Tuning a nanobody against a Bacteroides glycosyltransferase

A phenylalanine on a loop, with a second phenylalanine and two helical tyrosines close by, marks this site on a glycosyltransferase family 2 protein from Bacteroides thetaiotaomicron. The binder is a nanobody (VHH) of 116 residues. Everything said here about structures and binding comes from computational prediction, not measurement.

Target sequence, possibly one domain of the protein: MRYVLPKFTFSLCVYFKKSLDSILYQTLLPAEVVLVKDGILTDDLNCIVKEYSQKYPILKVISLPVNQGLGKALNEGLKHCSYDLVARMDTDDIAKPDRFEKQIRVFQEHPELDVVGAWIDEFEETTSNIISTRKLPEVHDDICQFAKKRNPENHPVIMFRKQAVLAAGGYQHFPLFEDYYLWIRMLQNGAKFYNIQESLLYFR

Starting nanobody: QVQLVESGGGLVQPGGRLRLSCAASGFESDLLFRQWYRQSPGTERELVAAILISNDKTDYGDSVKGRFTISRDNAKTTVYLEMNSLKPEDTATYYCSALDEVAEYWGRGTQVTVSS

Backbone model:
């Protein structure tokens, strides 16, 4: 006899906890973690959020009363970020252990940069089962040429200067293209981009 | 220099249909995004529809989803807005816009009026 949905329930709880742990156990810890709840979460997810917010003082939880779309959720999260350098990730992705250390080092060595991305590994079931890697060009001039035809950044693995994003007008209402549209506006403003030439994130 | 010209506006009864056109000229590289906005007096401009020229992915404002369709010609010079099941609240000036890696461009607008 087979159970109706036991695997899916456990996988969802396991994925979120692993995702949040990947941020909290970085070799360079973030000073602040802003979690935006866009709408109503399951009881299991709310329990995990409550447990972690009690255990980790750096975790800030922002609840939106209605699902307002990704762009508005991202802009609301930015309002609650206290620091100029902001890294983002989706709640079902897993950051590699040294992601923040590597991205911060690039900003320290190249203070003129406004956006630092990387490659991502797409995986199935576990992070040991990599099915593809999404690679992007490394340096600003190559990123500009690439952006003329394709999205030049992997949004789940991005780190950026908050002030540069706000100066470009933040995320706009464009649900399928919020990040690409933002990158184009930032490039128009003279923002400088870089992509680390290795995968720093497991993308589910 | 890039210019955008809208056409096809007019007066139509509720439940009617209209097709707007936006012809682009003066561009040397592909325009990345082509969009339709609308504005009624005393309101902010609102996004109606958008198309990413490289792969024809589209998106729509919630109030028009399922009734309006954005498309383009094969030459990528003209975009269209097919407007079906029109309501009085669709009455507005409709603007097309385009975006490349350098700037954002706007047309002058065309009036759509939906009334009995």
């Amino acid at each position: 006899m087979r159970y109706v949905l036991p695997k899916f329930t456990f996988s969802l709880c396991v994925y979120f906890k692993k995702s949040l742990d990947s941020i909290l156990y970085q070799t360079l810890l973030p000073a602040e973690v802003v979690l935006v709840k866009d709408g109503i979460l399951t009881d299991d997810l709310n329990c995990i959020v409550k447990e972690y917010s009690q255990k980790y003082p750096i975790l800030k939880v922002i609840s939106l009363p209605v699902n307002q779309g990704l762009g508005k959720a991202l802009n609301e999260g930015l309002k609650h970020c206290s620091y100029d350098l902001v890294a983002r990730m989706d709640t079902d992705d897993i950051a590699k252990p040294d992601r923040f250390e590597k991205q911060i080092r690039v900003f320290q060595e190249h203070p003129e940069l406004d956006v630092v991305g990387a490659w991502i590994d797409e995986f199935e079931e576990t992070t040991s089962n990599i099915i593809s890697t999404r690679k992007l060009p490394e340096v600003h001039d190559d990123i500009c040429q690439f952006a003329k035809k394709r999205n030049p950044e992997n949004h789940p693995v991005i780190m950026f200067r908050k002030q540069a994003v706000l100066a470009a007008g933040g995320y706009q209402h464009f649900p399928l293209f919020e990040d690409y549209y933002l990158w184009i506006r930032m490039l128009q403003n003279g923002a400088k981009f870089y992509n680390i030439q290795e995968s720093l994130l497991y993308f589910r | 220099q890039v210019q955008l010209v809208e056409s096809g506006g007019g007066l139509v009864q509720p439940g009617g249909r209209l097709r707007l056109s936006c012809a682009a000229s003066g561009f040397e590289s592909d325009l990345l995004f082509r969009q339709w906005y609308r504005q009624s007096p005393g309101t902010e401009r609102e996004l109606v529809a958008a198309i990413l020229i490289s792969n024809d992915k589209t998106d729509y404002g919630d109030s028009v989803k399922g009734r309006f369709t954005i498309s383009r010609d094969n030459a990528k010079t003209t975009v269209y807005l097919e407007m079906n099941s029109l309501k009085p609240e669709d009455t507005a000036t409709y603007y097309c816009s385009a975006l490349d890696e350098v700037a954002e461009y706007w047309g002058r607008g065309t009036q759509v009026t939906v009334s009995s």

Numbering runs sequentially along each chain and follows no antibody scheme. Residues numbered 144 and above belong to the target, and all lower numbers below refer to the nanobody. The site comprises a loop from H173 to F177, a helical stretch with C144, A147, K148 and K149, and another with Y180, Y181, I184, L187 and Q188. Each trial mutates the parent, meaning the best design so far, and is judged against it.

Trial 1. For L52→M + L99→G, the model expects binding to fall sharply. In the parent, L52 in CDR2 rests against target F177 and Y180, while L99 in CDR3 covers Y181 and I184. The variant cannot be placed reliably on the target. Glycine removes a nonpolar side chain and methionine replaces a branched one with a more flexible one, so either could be responsible. The starting design remains the parent.

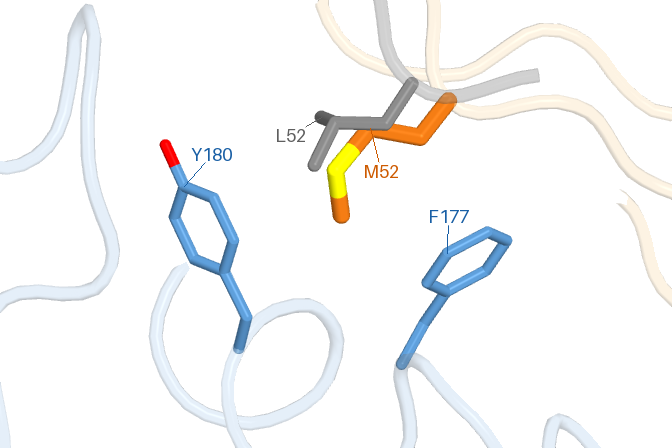
L52→M beside target F177 and Y180, with the old side chain in gray, the new one in orange and target residues in blue. Here and below, any dashes link polar atoms that lie close in one sampled model; only those that persist from model to model count as bonds in the text.

Trial 2. L99→Y likely disfavors complex formation, and strongly. Leucine's contacts with target Y181 and I184 give way to an uncertain binding arrangement. Tyrosine is longer, flatter and polar at its tip, and it may not fit the space that leucine fills between these helical residues. L99 stays.

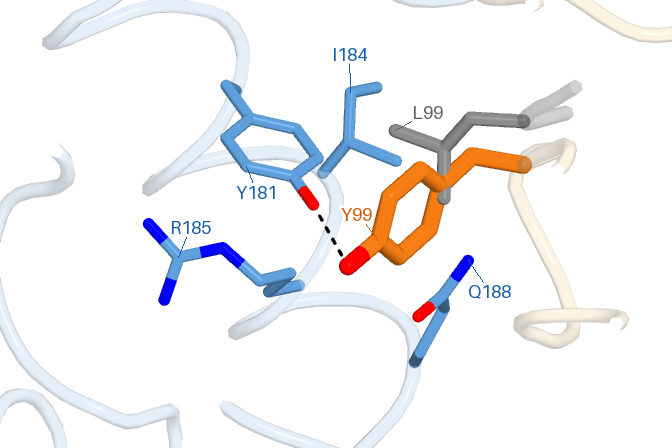
L99→Y with target Y181, I184, R185 and Q188.

Trial 3. Binding-wise, the D100→L variant is predicted to be severely impaired. D100 in CDR3 hydrogen-bonds to target Q188 through its backbone, which leucine could in principle also do, yet no dependable complex emerges. The contacts do not explain this, though aspartate may help shape the CDR3 turn. The mutation is dropped.

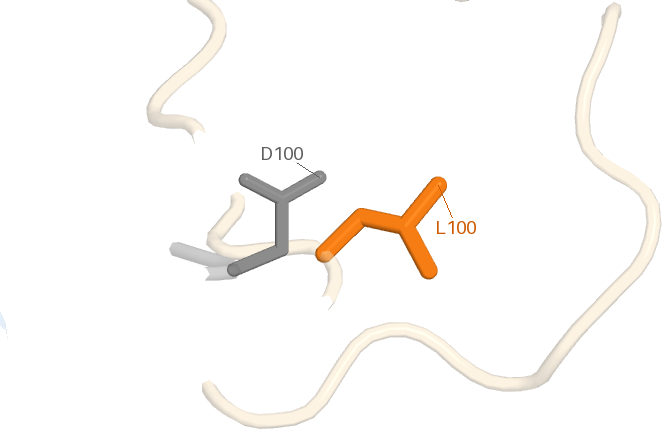
D100→L, with no target residue near enough to be drawn.

Trial 4. The predicted effect of F33→I + A50→L on binding, judged against the parent, is a large reduction. F33 in CDR1 lies among target F174, F177, Y180 and Y181, and A50 in CDR2 also touches F174. The variant has no well-defined position on the target. Isoleucine may reach too little of this aromatic cluster, or leucine may crowd a spot sized for alanine. Neither is kept.

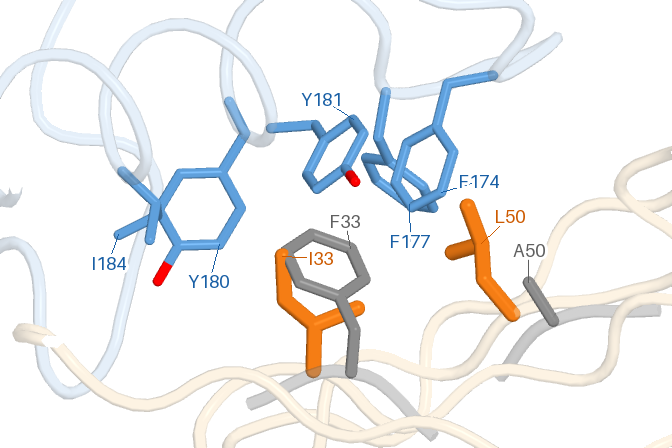
F33→I + A50→L among target F174, F177, Y180, Y181 and I184.

Trial 5. For L32→I + F33→M, the model expects binding to rise substantially. I32 in CDR1 keeps leucine's contacts with target K148 and I184. M33 retains F174 and F177 but gives up Y180 and Y181. Meanwhile A50 and D59 gain contact with F177, and E104 comes to rest on Y181. A slim, flexible methionine may let the surrounding residues settle closer than a rigid ring allows, although the credit cannot be divided between the mutations. This variant becomes the parent.

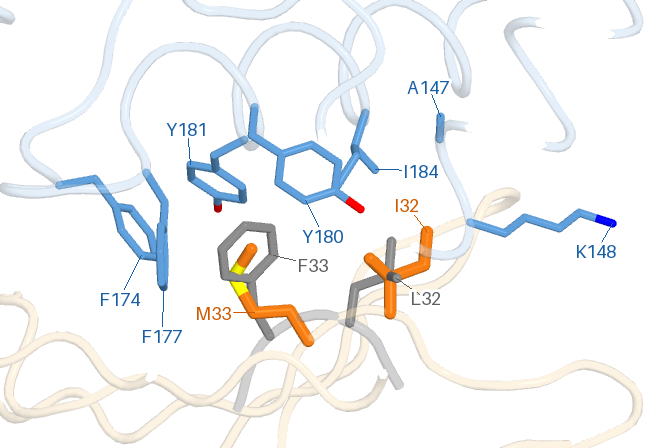
L32→I + F33→M with target K148, F174, F177, Y180, Y181 and I184.

Trial 6. Q35→R likely disfavors complex formation. Q35 in CDR1 sits against target F174, whereas arginine leaves that ring to lie along Y181 and hydrogen-bond to it. The new bond apparently does not make up for losing F174 and bringing a charge into an aromatic patch. The parent keeps Q35.

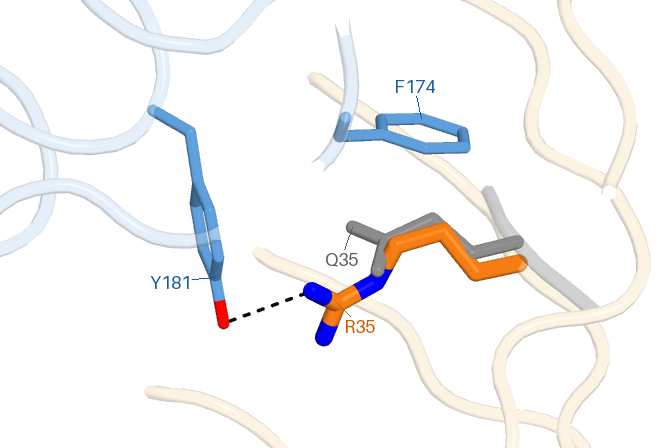
Q35→R near target F174 and Y181.

Trial 7. In predicted binding, the A50→P + D100→Y variant is badly impaired. The parent's A50 touches target F174 and F177, and its D100 backbone bonds to Q188, but the variant's placement is too uncertain to read contacts from. Proline may distort the strand leading into CDR2, and tyrosine puts bulk where leucine has already fared poorly. Both are discarded.

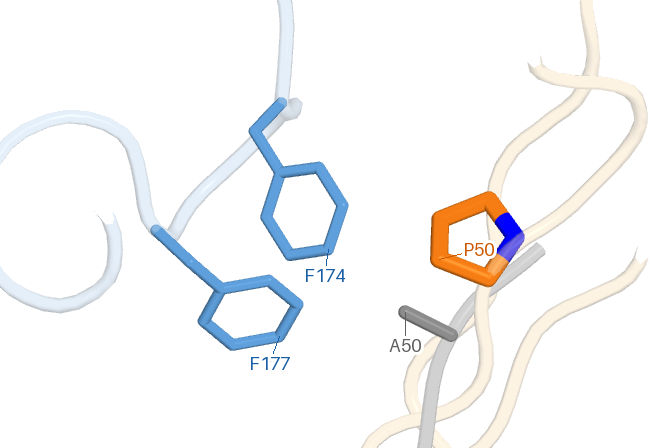
A50→P next to target F174 and F177.

Trial 8. The computed effect of D100→G + E104→D on binding is a reduction. G100 preserves the backbone hydrogen bond to target Q188. In the same CDR3 loop, E104 lies against Y181 and hydrogen-bonds to it, while the shorter D104 loses both interactions and bonds to Q188 instead. Lost reach to Y181 is a plausible cause, as is a looser loop with glycine. The parent is unchanged.

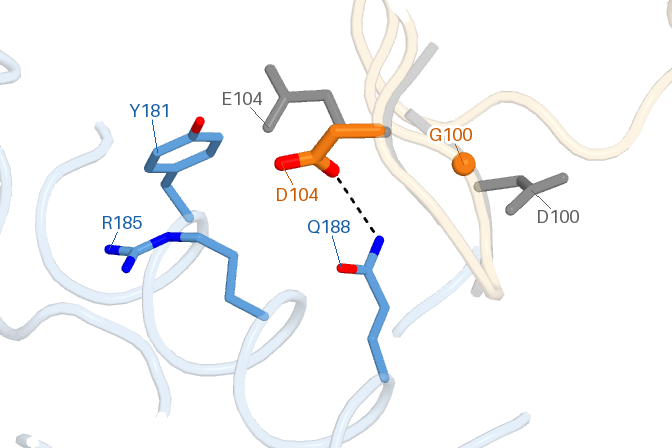
E104→D + D100→G with target Y181, R185 and Q188.

Trial 9. For D56→G, the model expects binding to hold. Neither aspartate nor glycine at this CDR2 position makes a lasting contact with the target, which probably explains why removing the charge matters so little. With no clear gain, D56 stays.

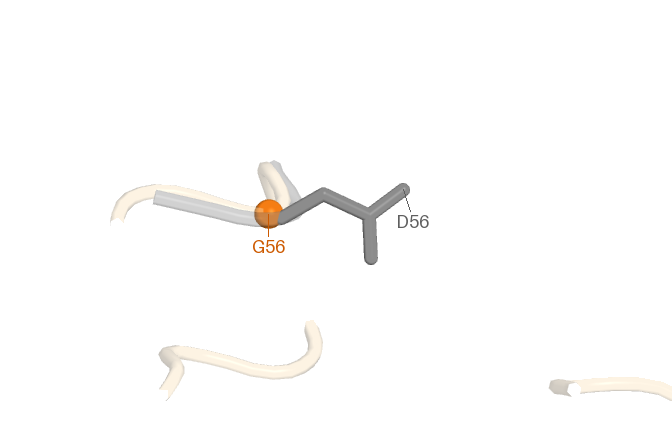
D56→G, with no target residue close enough to appear.

Trial 10. M33→A likely works heavily against complex formation. Methionine presses on target F174 and F177, but alanine only grazes F177, and a new contact between I32 and Y180 does not compensate. Read alongside trial 5, this suggests that position 33 can do without a ring but needs enough nonpolar length to reach the target's phenylalanines. M33 is retained.

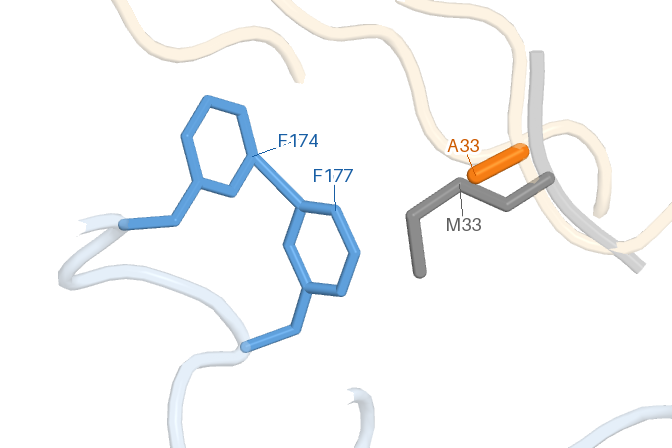
M33→A facing target F174 and F177.

Trial 11. Binding-wise, the S54→K + V102→I variant is predicted to be about unchanged. S54 in CDR2 touches target K149 and hydrogen-bonds to its backbone, while lysine keeps the touch but loses the bond. In CDR3, valine and isoleucine at 102 both merely brush Q188. The serine's bond seems dispensable, unless the two mutations offset each other. Neither is carried forward.

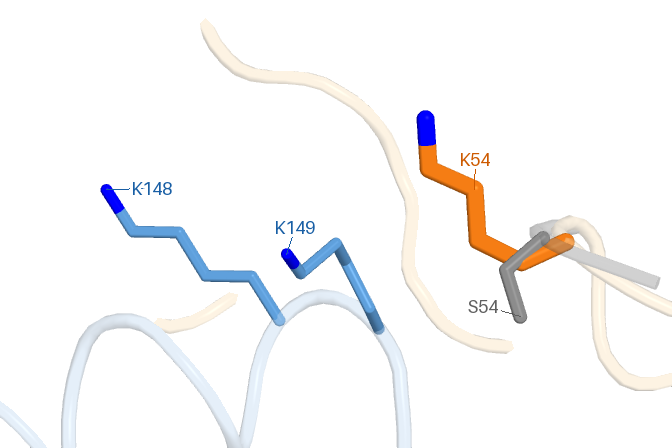
S54→K beside target K148 and K149.

Trial 12. Judged against the parent, the modelled effect of L52→P on binding is a reduction. Leucine spans target F177 and Y180, whereas proline reaches only F177. M33 picks up Y180, but A50 loses F177. Proline's short ring probably covers this aromatic pair less well, and it also constrains the CDR2 backbone. L52 stays.

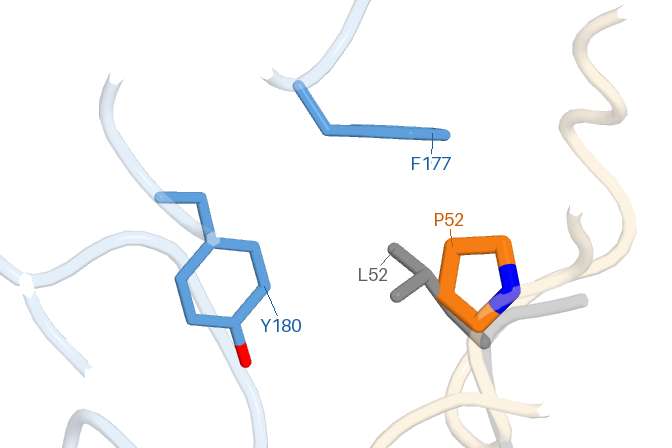
L52→P with target F177 and Y180.

Trial 13. For L52→N + V102→M, the model expects binding to drop steeply. No trustworthy arrangement replaces the parent's, in which L52 lies on target F177 and Y180 and V102 only skims Q188. Asparagine is close to leucine in size but polar, a poor match for aromatic faces. That makes it the likelier cause, though methionine at 102 is not tested alone. The pair is set aside.

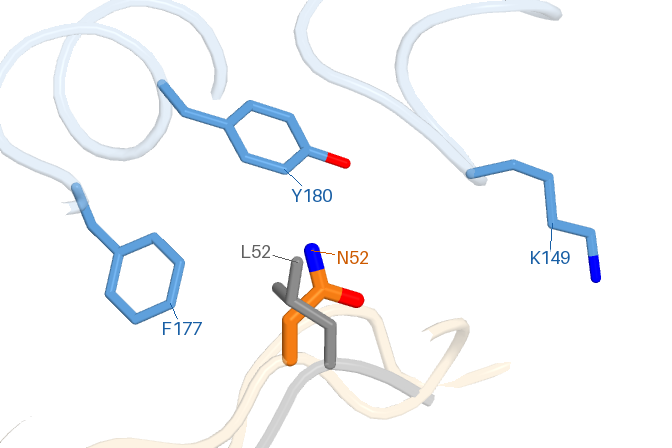
L52→N near target K149, F177 and Y180.

Trial 14. Q35→V likely leaves complex formation unaffected. Valine rests on target F174 just as glutamine does. Together with the arginine variant, this suggests that position 35 needs an uncharged side chain touching that ring and has little use for the amide itself. The parent keeps Q35.

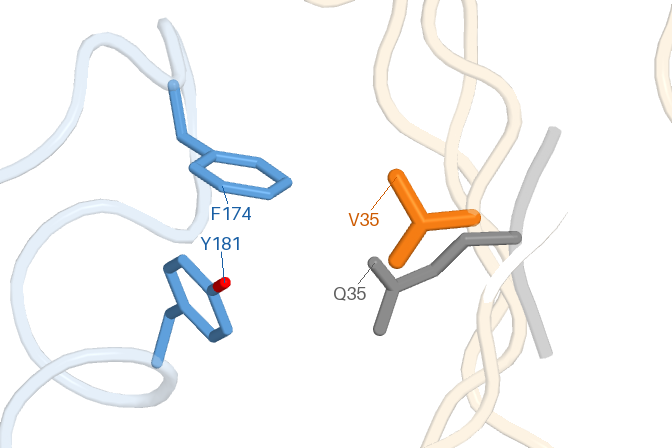
Q35→V with target F174 and Y181.

Trial 15. In predicted binding, the E101→L variant is improved. E101 in CDR3 lies against target K148 and forms a salt bridge with it. Leucine gives up the bridge, stays against K148 and adds C144 and L187, while I32 gains Y180. An exposed salt bridge is often worth little because water competes for both charges, so covering this nonpolar patch is probably the better use of the position. The variant becomes the parent.

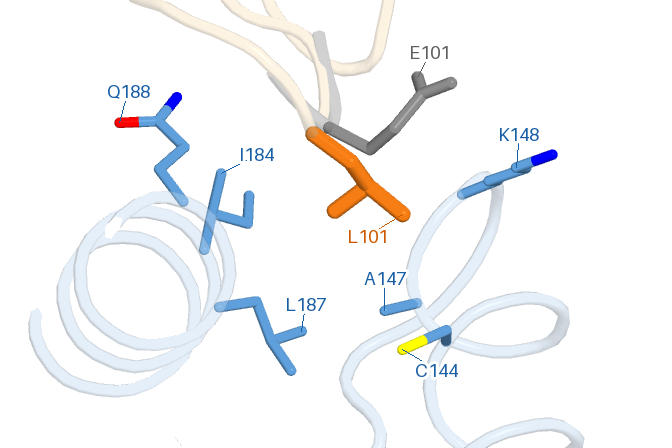
E101→L among target C144, A147, K148, I184, L187 and Q188.

Trial 16. The expected effect of I32→V + L99→I on binding is a reduction. V32 keeps target K148, Y180 and I184, but I99 holds only Y181 and lets go of I184. M33 gains Y180 and Y181, and L101 trades L187 for I184. Framework residue Y37 loses its hydrogen bond to Y181, and E104 no longer lies against that ring. Small changes of shape appear to shift the whole fit, and neither mutation can be blamed alone. Both are dropped.

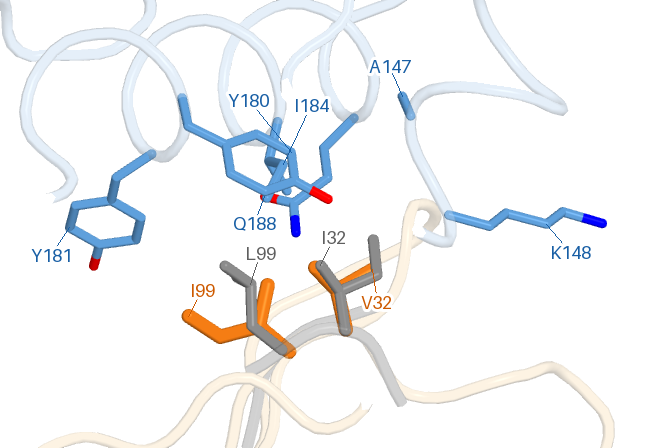
I32→V + L99→I with target K148, Y180, Y181 and I184.

Trial 17. For D59→T, the model expects binding to rise. D59 in CDR2 lies along the target loop from F174 to F177 and hydrogen-bonds to the backbone of L176. Threonine narrows the packing to F174 and F177 and bonds to the backbone of P175 instead. M33 shifts from F177 to Y180, and A50 also loses F177. The benefit may come from removing a charge beside a hydrophobic loop while keeping a hydrogen bond to its backbone. This variant becomes the parent.

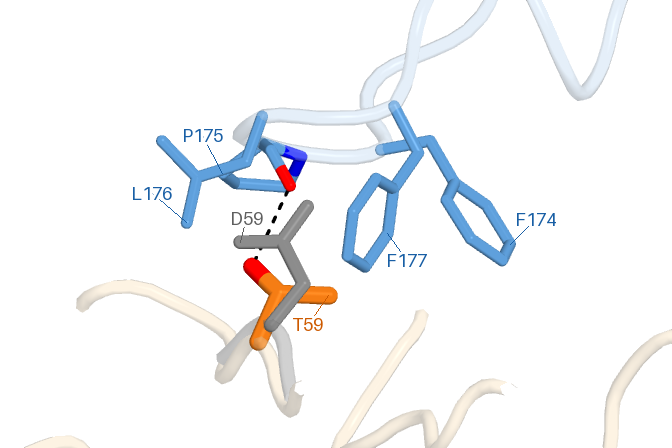
D59→T against target F174, P175, L176 and F177.

Trial 18. D30→Y likely makes little difference to complex formation. D30 in CDR1 hardly reaches target K148, while tyrosine lies against it. Contact with a flexible lysine at the rim may be worth little, or may only balance a lost attraction between charges. D30 stays.

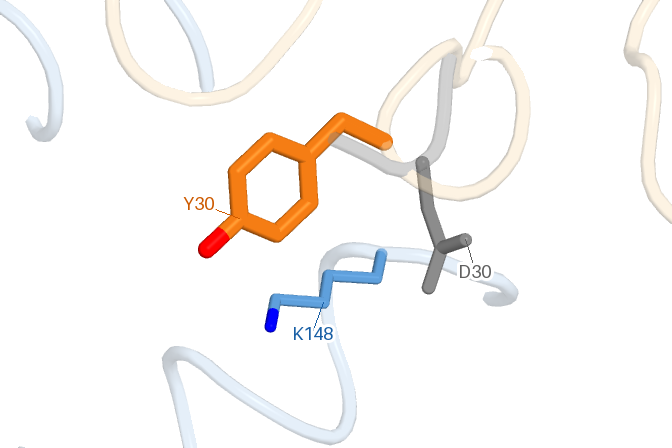
D30→Y beside target K148.

The best design overall is the variant from trial 17, which carries L32→I + F33→M + D59→T + E101→L. It is predicted to bind far better than the starting nanobody, and its interface is modelled with confidence.

Final nanobody: QVQLVESGGGLVQPGGRLRLSCAASGFESDLIMRQWYRQSPGTERELVAAILISNDKTTYGDSVKGRFTISRDNAKTTVYLEMNSLKPEDTATYYCSALDLVAEYWGRGTQVTVSS

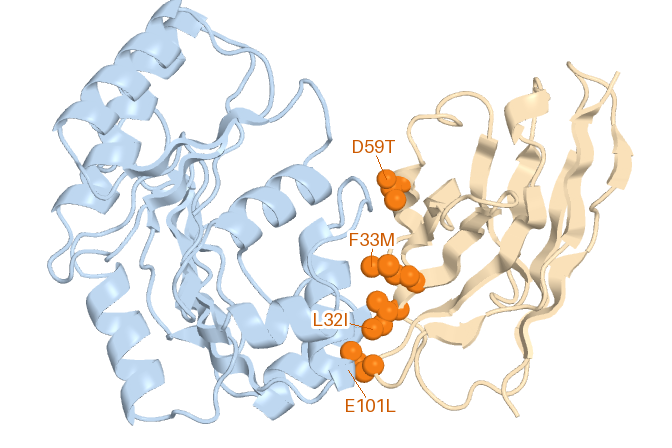
The whole final complex, with the target in pale blue, the nanobody in pale orange and the side chains that differ from the start as orange spheres.

For this target, the predictions favor closely fitted, mostly uncharged side chains around the aromatic cluster. Target F174 is surrounded by nanobody M33, Q35, A50, T59 and framework L47, while F177 meets L52, K57 and T59. The preferred choices are a long, flexible nonpolar residue at 33, leucine at 52 to bridge F177 and Y180, and a small neutral hydrogen-bonding residue at 59. Position 35 accepts glutamine or valine.

Along the helices, the predictions favor aliphatic residues: I32 against target K148, Y180 and I184, L99 against Y181 and I184, and leucine in preference to a salt-bridging glutamate at 101. Hydrogen bonds complete the modelled interface, from nanobody Y37 and E104 to Y181 and from the backbones of D100 and A103 to Q188. Positions 30, 54 and 56 appear more forgiving.

The predictions argue against alanine at 33, arginine at 35, proline at 52, tyrosine at 99 and leucine at 100. Larger residues at 50, asparagine at 52 and a shorter acid at 104 are also suspect, although each is tested only alongside another mutation.